# Fitting a nanobody to a glycosyl transferase family 28 domain

A largely helical surface that mixes charged side chains, exposed backbone groups and small nonpolar patches poses a problem of exchange: every polar group a binder covers gives up water and needs a new partner. The target presenting this surface is a glycosyl transferase family 28 C-terminal domain-containing protein from leotiomyceta, possibly just one domain of it. The binder is a nanobody (VHH). All structures here are computed models, and all binding outcomes are predictions from them, not measurements.

Target sequence: MIDYTELLIPTLKALAGRDDCMVIGALGIRGAKLEGVEITINAKIVDFLLYDAVLKYADVFVSNAGYGGLMHSVMNGVLMVLAGTGQDKAEVAMRGEWAGIAVNLRTKTPTVEALQKAVGRVLSETDFKVRCTQIQRENEQLNCLVQLEKLIDGKA

Starting nanobody: QVQLVESGGGSVQAGGSLRLSCAASGNTYNLKAMGWFRQAPGKEREGVAALRPGLGKTYYADSVKGRFTVSLDNAKNTVYLQMNSLKPEDTALYYCAATRVGPGGKYLTPEGYDYWGQGTQVTVSA

Co-folded model of the target and the binder:
């Protein structure tokens, strides 16, 4: 089962009530509901969300480094905050960090403060934006799957 | 990969109006923000107006609020700047800019934009 106290709830708390951002929290299971936490006016919780329907409009994706998220984020111009551990998730998080498009928190249970800082970093440090733009430009000259595979496989 | 071409500049007397256009071409699918900047001789490039395609949010420098309006025609991939009540202080080279990776709240800051046009001159005489 998905434990929303690990990442989703701390992220909602980190960005609660801000008038400069909107937070969309996806539960990942059709029909799921989030209980036991206050949802502030700047946040909306949905049970299921297709990546491409939302990432087109997003600035930052906060993720547990699950399968597919890195590829979708780069192609949609979205920077990442990654909070995955375990063998596969740690590797995805490390590759996003090495590509220069993500902050890797190196824990599945980041603190509210760590999330606030990471989101601020990806939005304010121009190197993240420059690197993501560069990857997008390179993909236009090459098959996009080939470029993403190079980023994912580069140190494997 | 995104090309921006400005037009509509020219000379006008103070109090007049101009409408600038910026046609975007190339890979324009995921533009996160588009905006207008200006640079007068000897000054730094400054943000004038910006918008987020698809979200309806617009941003204006304090010096142009109420006089300038930024808008987007999605069908033509063209952003406009309607400039009313022009002042000699508005004289500058006006640039169109766009980005596919948005830096959050920095819509009027040149560092937030990846693609730039060549500019169109606006001259406002007293």

In the starting design, K32 of CDR1 hydrogen-bonds to the backbone of target L55, K56, A58 and N76, while R52 of CDR2 pairs with target D59. In CDR3, V101 rests against target G77, K129, C132 and T133, and D114 forms a salt bridge with target K129.

Numbering is sequential along each chain, without an antibody scheme, and residues belong to the binder unless marked as the target's. Each variant is built on and compared with the incumbent, the best design so far.

## 1. Y29N + Y115W

Once Y29N + Y115W is in place, the nanobody is predicted to bind more loosely. Beforehand, Y29 in CDR1 only grazes target K56, and Y115 in CDR3 only grazes target R137. The variant cannot be placed reliably on the target, and such faint contacts do not explain the loss. Neither substitution is kept.

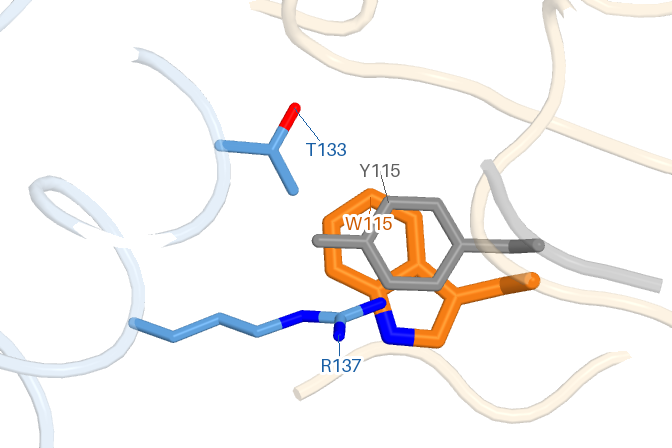
Y115W near target T133 and R137, with the old side chain in gray, the new one in orange and target residues in blue. In every panel, a dashed line is a polar contact in that particular model; only those that persist from model to model count as bonds in the text.

## 2. V101K + P103L

The predicted outcome of V101K + P103L is a loss of binding. Within CDR3, V101 nestles among target G77, K129, C132 and T133, whereas P103 has no lasting contact. The variant has no dependable bound model. A long, positive lysine plausibly suits a snug spot beside target K129 poorly, though removing the proline could also unsettle the loop. Both are dropped.

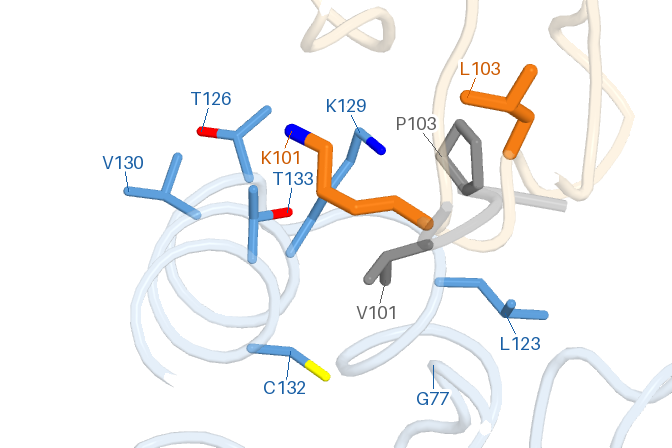
V101K + P103L laid onto the earlier design's pose, with target G77, K129, C132 and T133.

## 3. G104Q

Grafting G104Q onto the incumbent improves its modeled grip. The CDR3 glycine just brushes target L123. Glutamine lies against target L79 and L123 and hydrogen-bonds to the backbone of target V122 and E125, so its nonpolar stem and amide tip both appear useful. Nearby, G102 gains a backbone-to-backbone hydrogen bond with target G77, and R100 settles against target Q136. G104Q is carried forward.

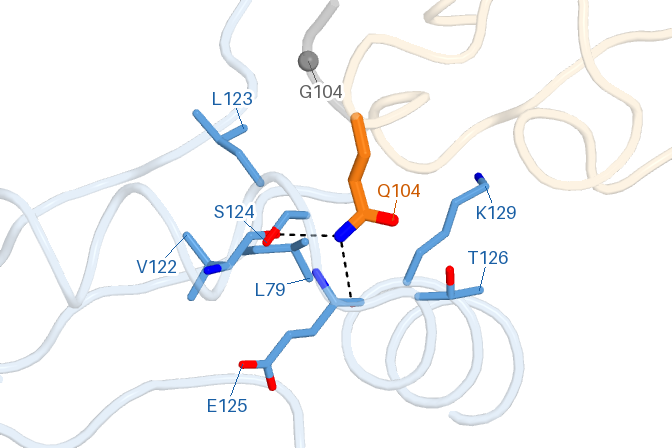
G104Q with target L79, V122, L123 and E125.

## 4. N30S + Q104P

With N30S + Q104P, the nanobody is expected to bind far more loosely. In the incumbent, N30 of CDR1 touches target K56 and N76 and bonds to the latter's backbone. No trustworthy pose emerges for the variant. Proline cannot supply the side-chain hydrogen bonds of Q104, and serine has less reach than asparagine, so either could contribute. The incumbent stands.

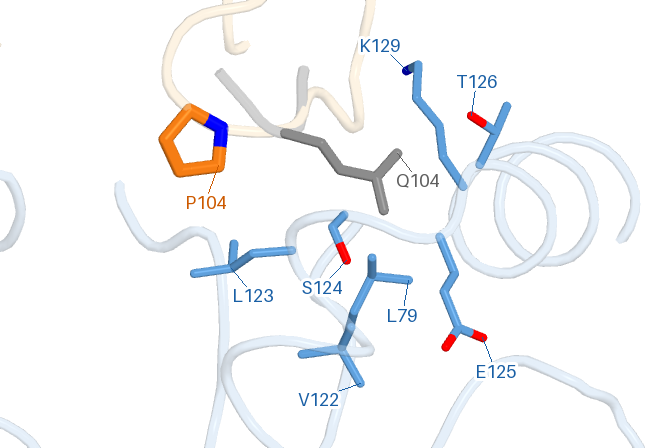
Q104P laid onto the earlier design's pose, with target L79, V122, L123 and E125.

## 5. N27Q

The computed outcome of N27Q is essentially no change in binding. N27 in CDR1 both touches and hydrogen-bonds to target E140, and the longer glutamine keeps only the touch. That bond therefore seems to be worth little, perhaps because water serves the carboxylate about as well. N27 stays.

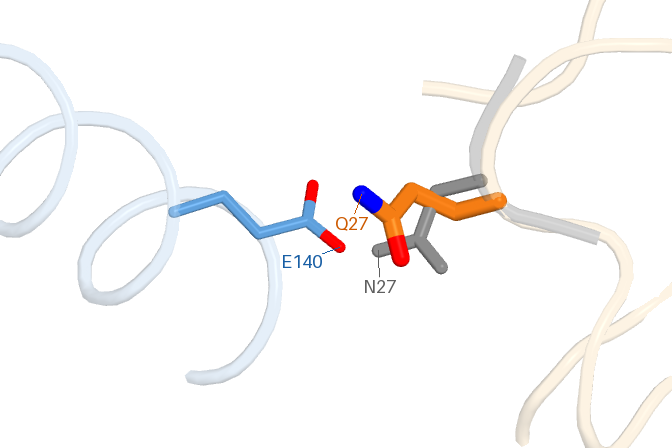
N27Q beside target E140.

## 6. R100T

Introducing R100T into the incumbent tightens its predicted hold. The CDR3 arginine leans on target Q136 and forms a salt bridge with target E140. Threonine gives up that bridge but hydrogen-bonds to target Q136 through both hydroxyl and backbone, while Y115 now contacts and bonds to target R137. A short polar side chain may seat the loop better than a long, flexible one, even at the cost of a charge pair. R100T joins the incumbent.

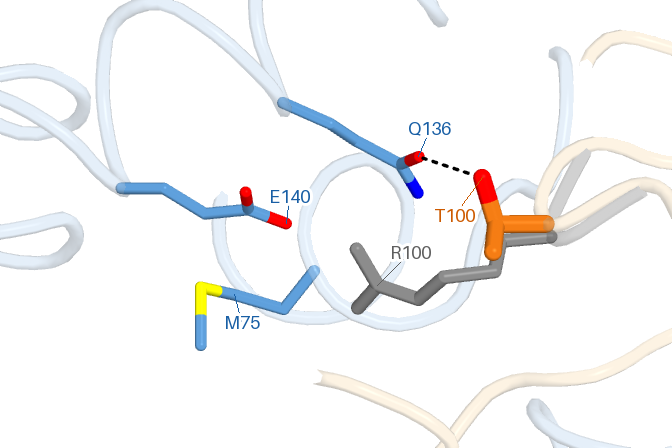
R100T with target M75, Q136 and E140.

## 7. G102R

Once G102R is made, predicted binding is far weaker. G102 in CDR3 comes close enough to target G77 for their backbones to hydrogen-bond. The variant yields no reliable complex, and a likely reading is that this close approach leaves no room for arginine or needs a backbone shape that favors glycine. G102 is retained.

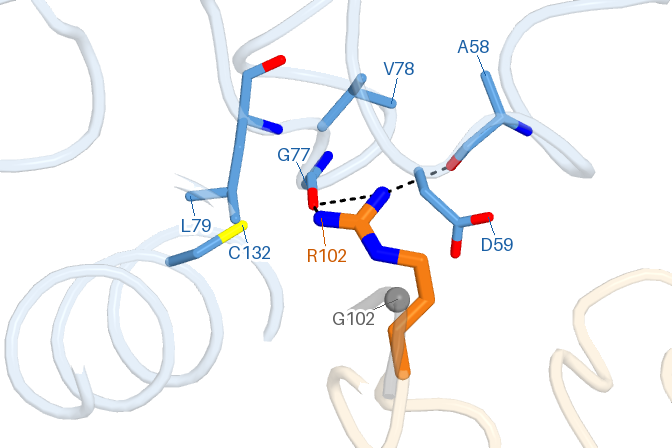
G102R with target D59, G77, V78 and L79.

## 8. T100V

For engagement of the target, T100V is a predicted loss. Valine resembles threonine in shape but has a methyl in place of the hydroxyl. The hydrogen bonds to target Q136 disappear, leaving glancing contact with target N76, G77 and Q136.

G102 also trades its bond to target G77 for one to target K129, and Y115 lets go of target R137. New contacts between N30 and target N76 apparently do not compensate. The comparison suggests that the hydroxyl matters beyond compact size, and T100 stays.

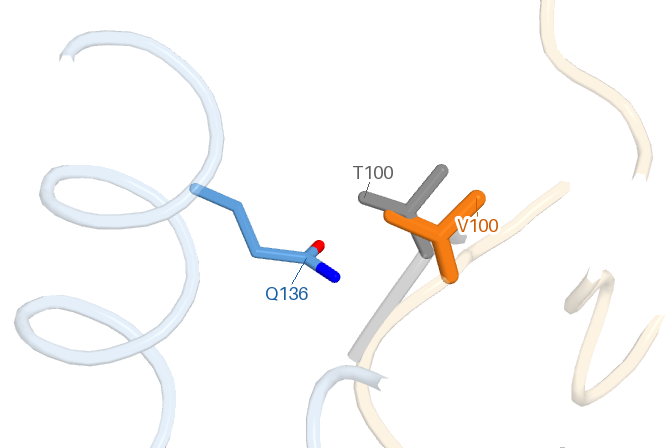
T100V beside target Q136.

## 9. Y29F + R52H

Grafting Y29F + R52H onto the incumbent loosens its computed grip. R52 in CDR2 makes a salt bridge with target D59 and bonds to the backbone of target Y57. Histidine, shorter and mostly neutral, merely skims target K56 and Y57. F29 lacks the tyrosine's faint contact with target K56, and D114 loses its backbone bond to target R137. Losing the arginine is the likelier cause, but the pair does not isolate it. Neither is kept.

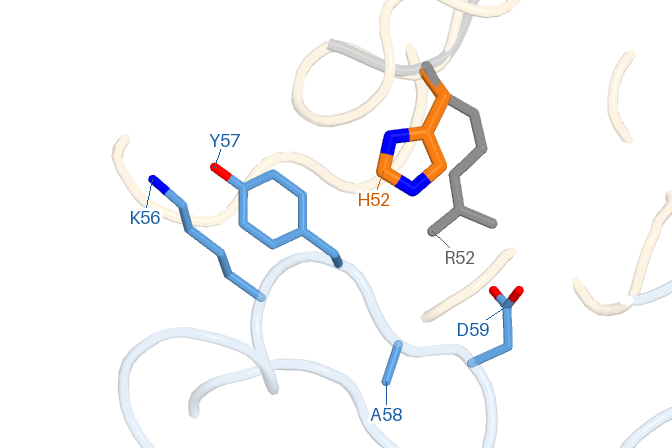
R52H with target K56, Y57, A58 and D59.

## 10. D114G

With D114G, the nanobody is predicted to bind less tightly. The CDR3 aspartate pairs with target K129, touches and hydrogen-bonds to target T133, and bonds through its backbone to target R137. Glycine retains only a trace of contact with that arginine. G102 gains a backbone bond to target K129, which seems a poor exchange for the carboxylate's network. D114 remains.

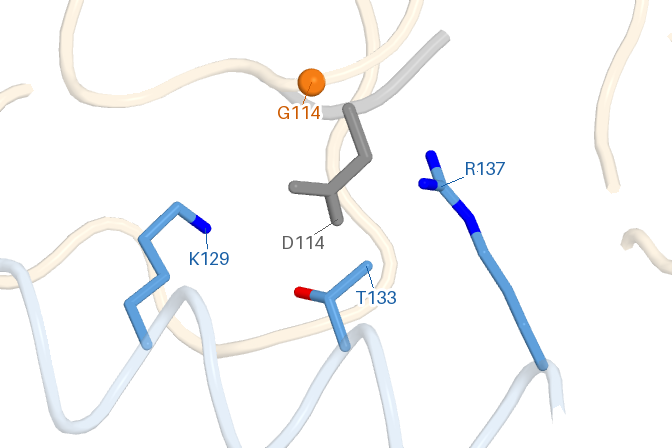
D114G with target K129, T133 and R137.

## 11. L31R + K106R

The modeled outcome of L31R + K106R is improved binding. In CDR3, the lysine's hydrogen bond to target T126 gives way to one from arginine to the backbone of target S124. Position 31 in CDR1 has no persistent contact before or after, yet its neighbors change partners. Y29 now lies against target Q136 and E140 and bonds to the former's backbone, while N27 loses its packing against target E140 and N30 its bond to the backbone of target M75. The gain could arise in either loop, and both substitutions are carried forward.

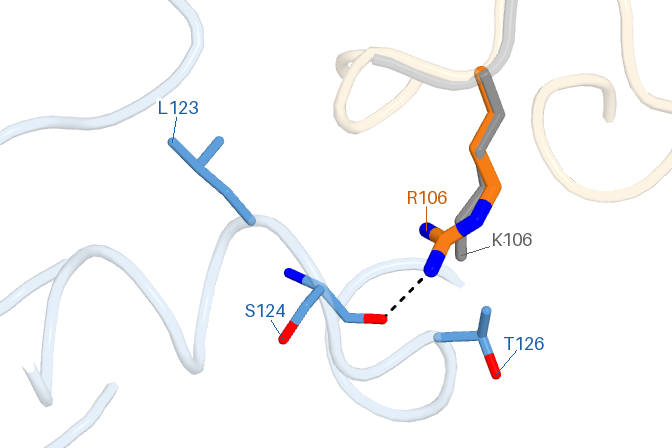
K106R with target L123, S124 and T126.

## 12. Q104I

Placing Q104I on the incumbent greatly weakens its predicted hold. Isoleucine might seem a match for target L79 and L123, but it makes no stable contact at all. It cannot form glutamine's hydrogen bonds to the backbone of target V122 and E125, and the packing vanishes too. Reach and a polar tip probably count for more here than hydrophobicity. Q104 stays.

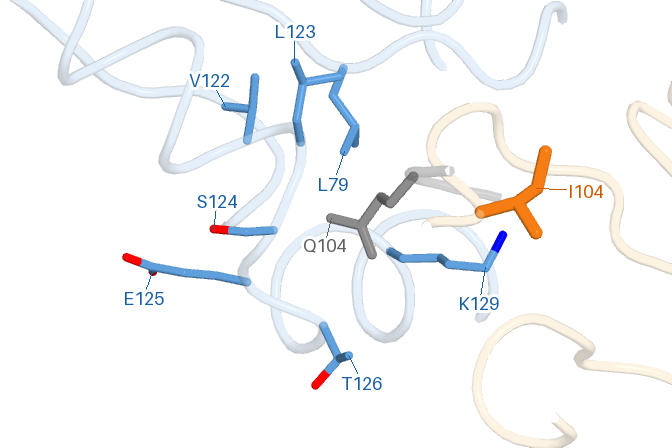
Q104I with target L79, V122, L123 and E125.

## 13. P53I

Once P53I is introduced, the nanobody is expected to bind much as before. Proline and isoleucine alike only graze target Y57, so this CDR2 position seems to contribute little directly. Y29 loses its bond to the backbone of target Q136 without evident cost. The incumbent keeps P53.

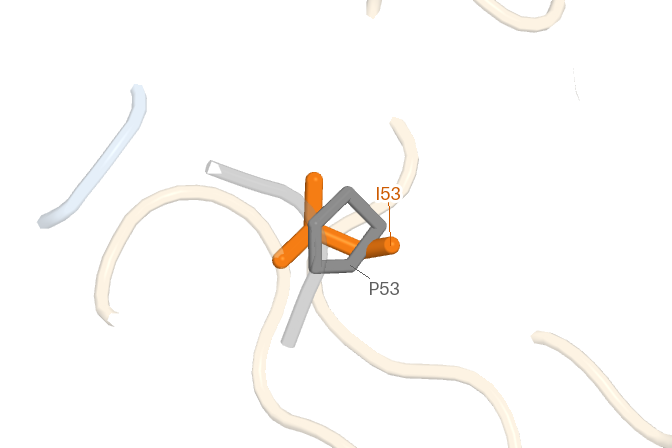
P53I, with no target residue close enough to be drawn.

## 14. G112N

The predicted result of G112N is weaker engagement. Asparagine preserves this CDR3 position's backbone bond to target K129 and adds packing against it. However, R106 loses its bond to the backbone of target S124, and D114 its bond to target T133. The added side chain may nudge the loop out of register, costing more than it gains. G112 stays.

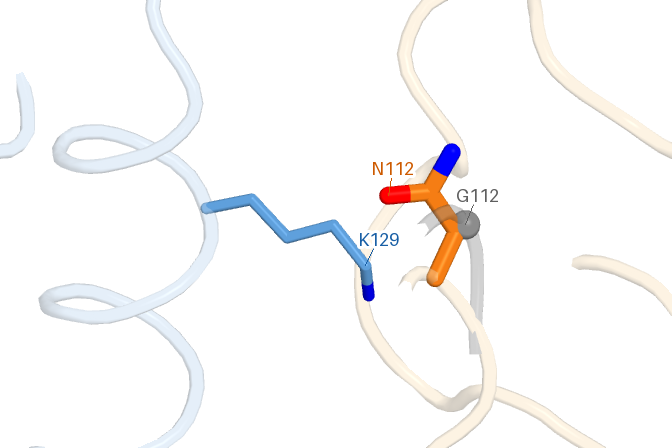
G112N beside target K129.

## 15. E111H

Grafting E111H onto the incumbent leaves its modeled grip about the same. Both side chains at this CDR3 position scarcely reach target K129. Despite its opposite charge, the glutamate forms no salt bridge, which may be why it is dispensable. The substitution is not taken up.

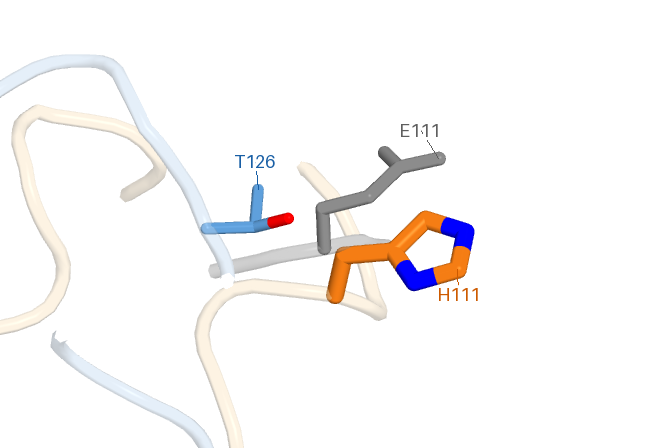
E111H near target T126.

## 16. P110T

With P110T, predicted binding is essentially unchanged. Neither residue has a regular contact with the target, and CDR3 apparently tolerates losing the proline ring here. The incumbent stands.

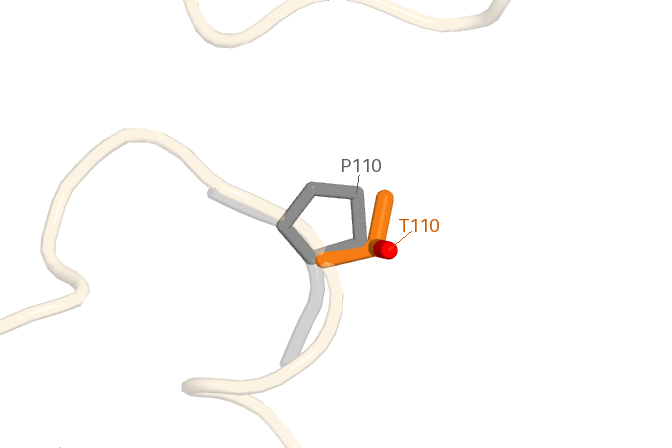
P110T, with no target residue near enough to be shown.

## The resulting design

The best design overall carries L31R + R100T + G104Q + K106R. It is predicted to bind far better than the starting nanobody, and its interface is modeled with confidence.

Final sequence: QVQLVESGGGSVQAGGSLRLSCAASGNTYNRKAMGWFRQAPGKEREGVAALRPGLGKTYYADSVKGRFTVSLDNAKNTVYLQMNSLKPEDTALYYCAATTVGPQGRYLTPEGYDYWGQGTQVTVSA

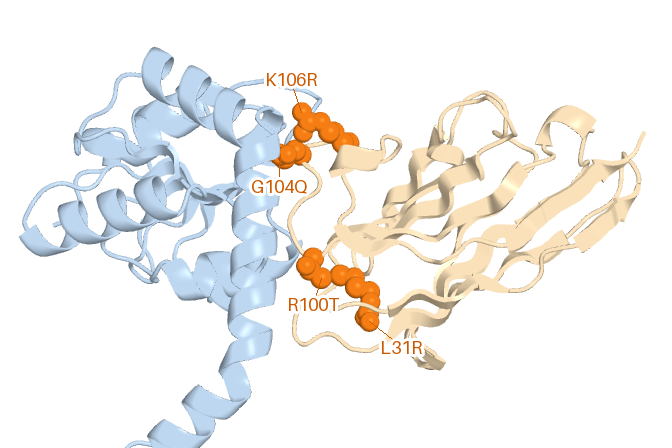
The whole final complex, with the target in pale blue, the binder in pale orange and side chains that differ from the start as orange spheres.

## What this target wants from a binder

The predictions favor well-placed hydrogen bonds, many to the target's backbone, around a small nonpolar contact at V101. In CDR3, they favor a compact hydroxyl side chain at 100 for target Q136, a long amide at 104 for the backbone of target V122 and E125, and a carboxylate at 114 for target K129 and T133. Glycine is preferred over the larger residues tried at 102 and 112.

In the other loops, long positive side chains carry polar contacts: K32, which is never varied, and R52, which like V101 is changed only alongside another residue. Arginines at 31 and 106 are favored as a pair.

The models argue against nonpolar replacements at 100 and 104, added bulk at those two glycines, and removing the side chain at 114. The substitutions tried at 27, 53, 110 and 111 make little predicted difference.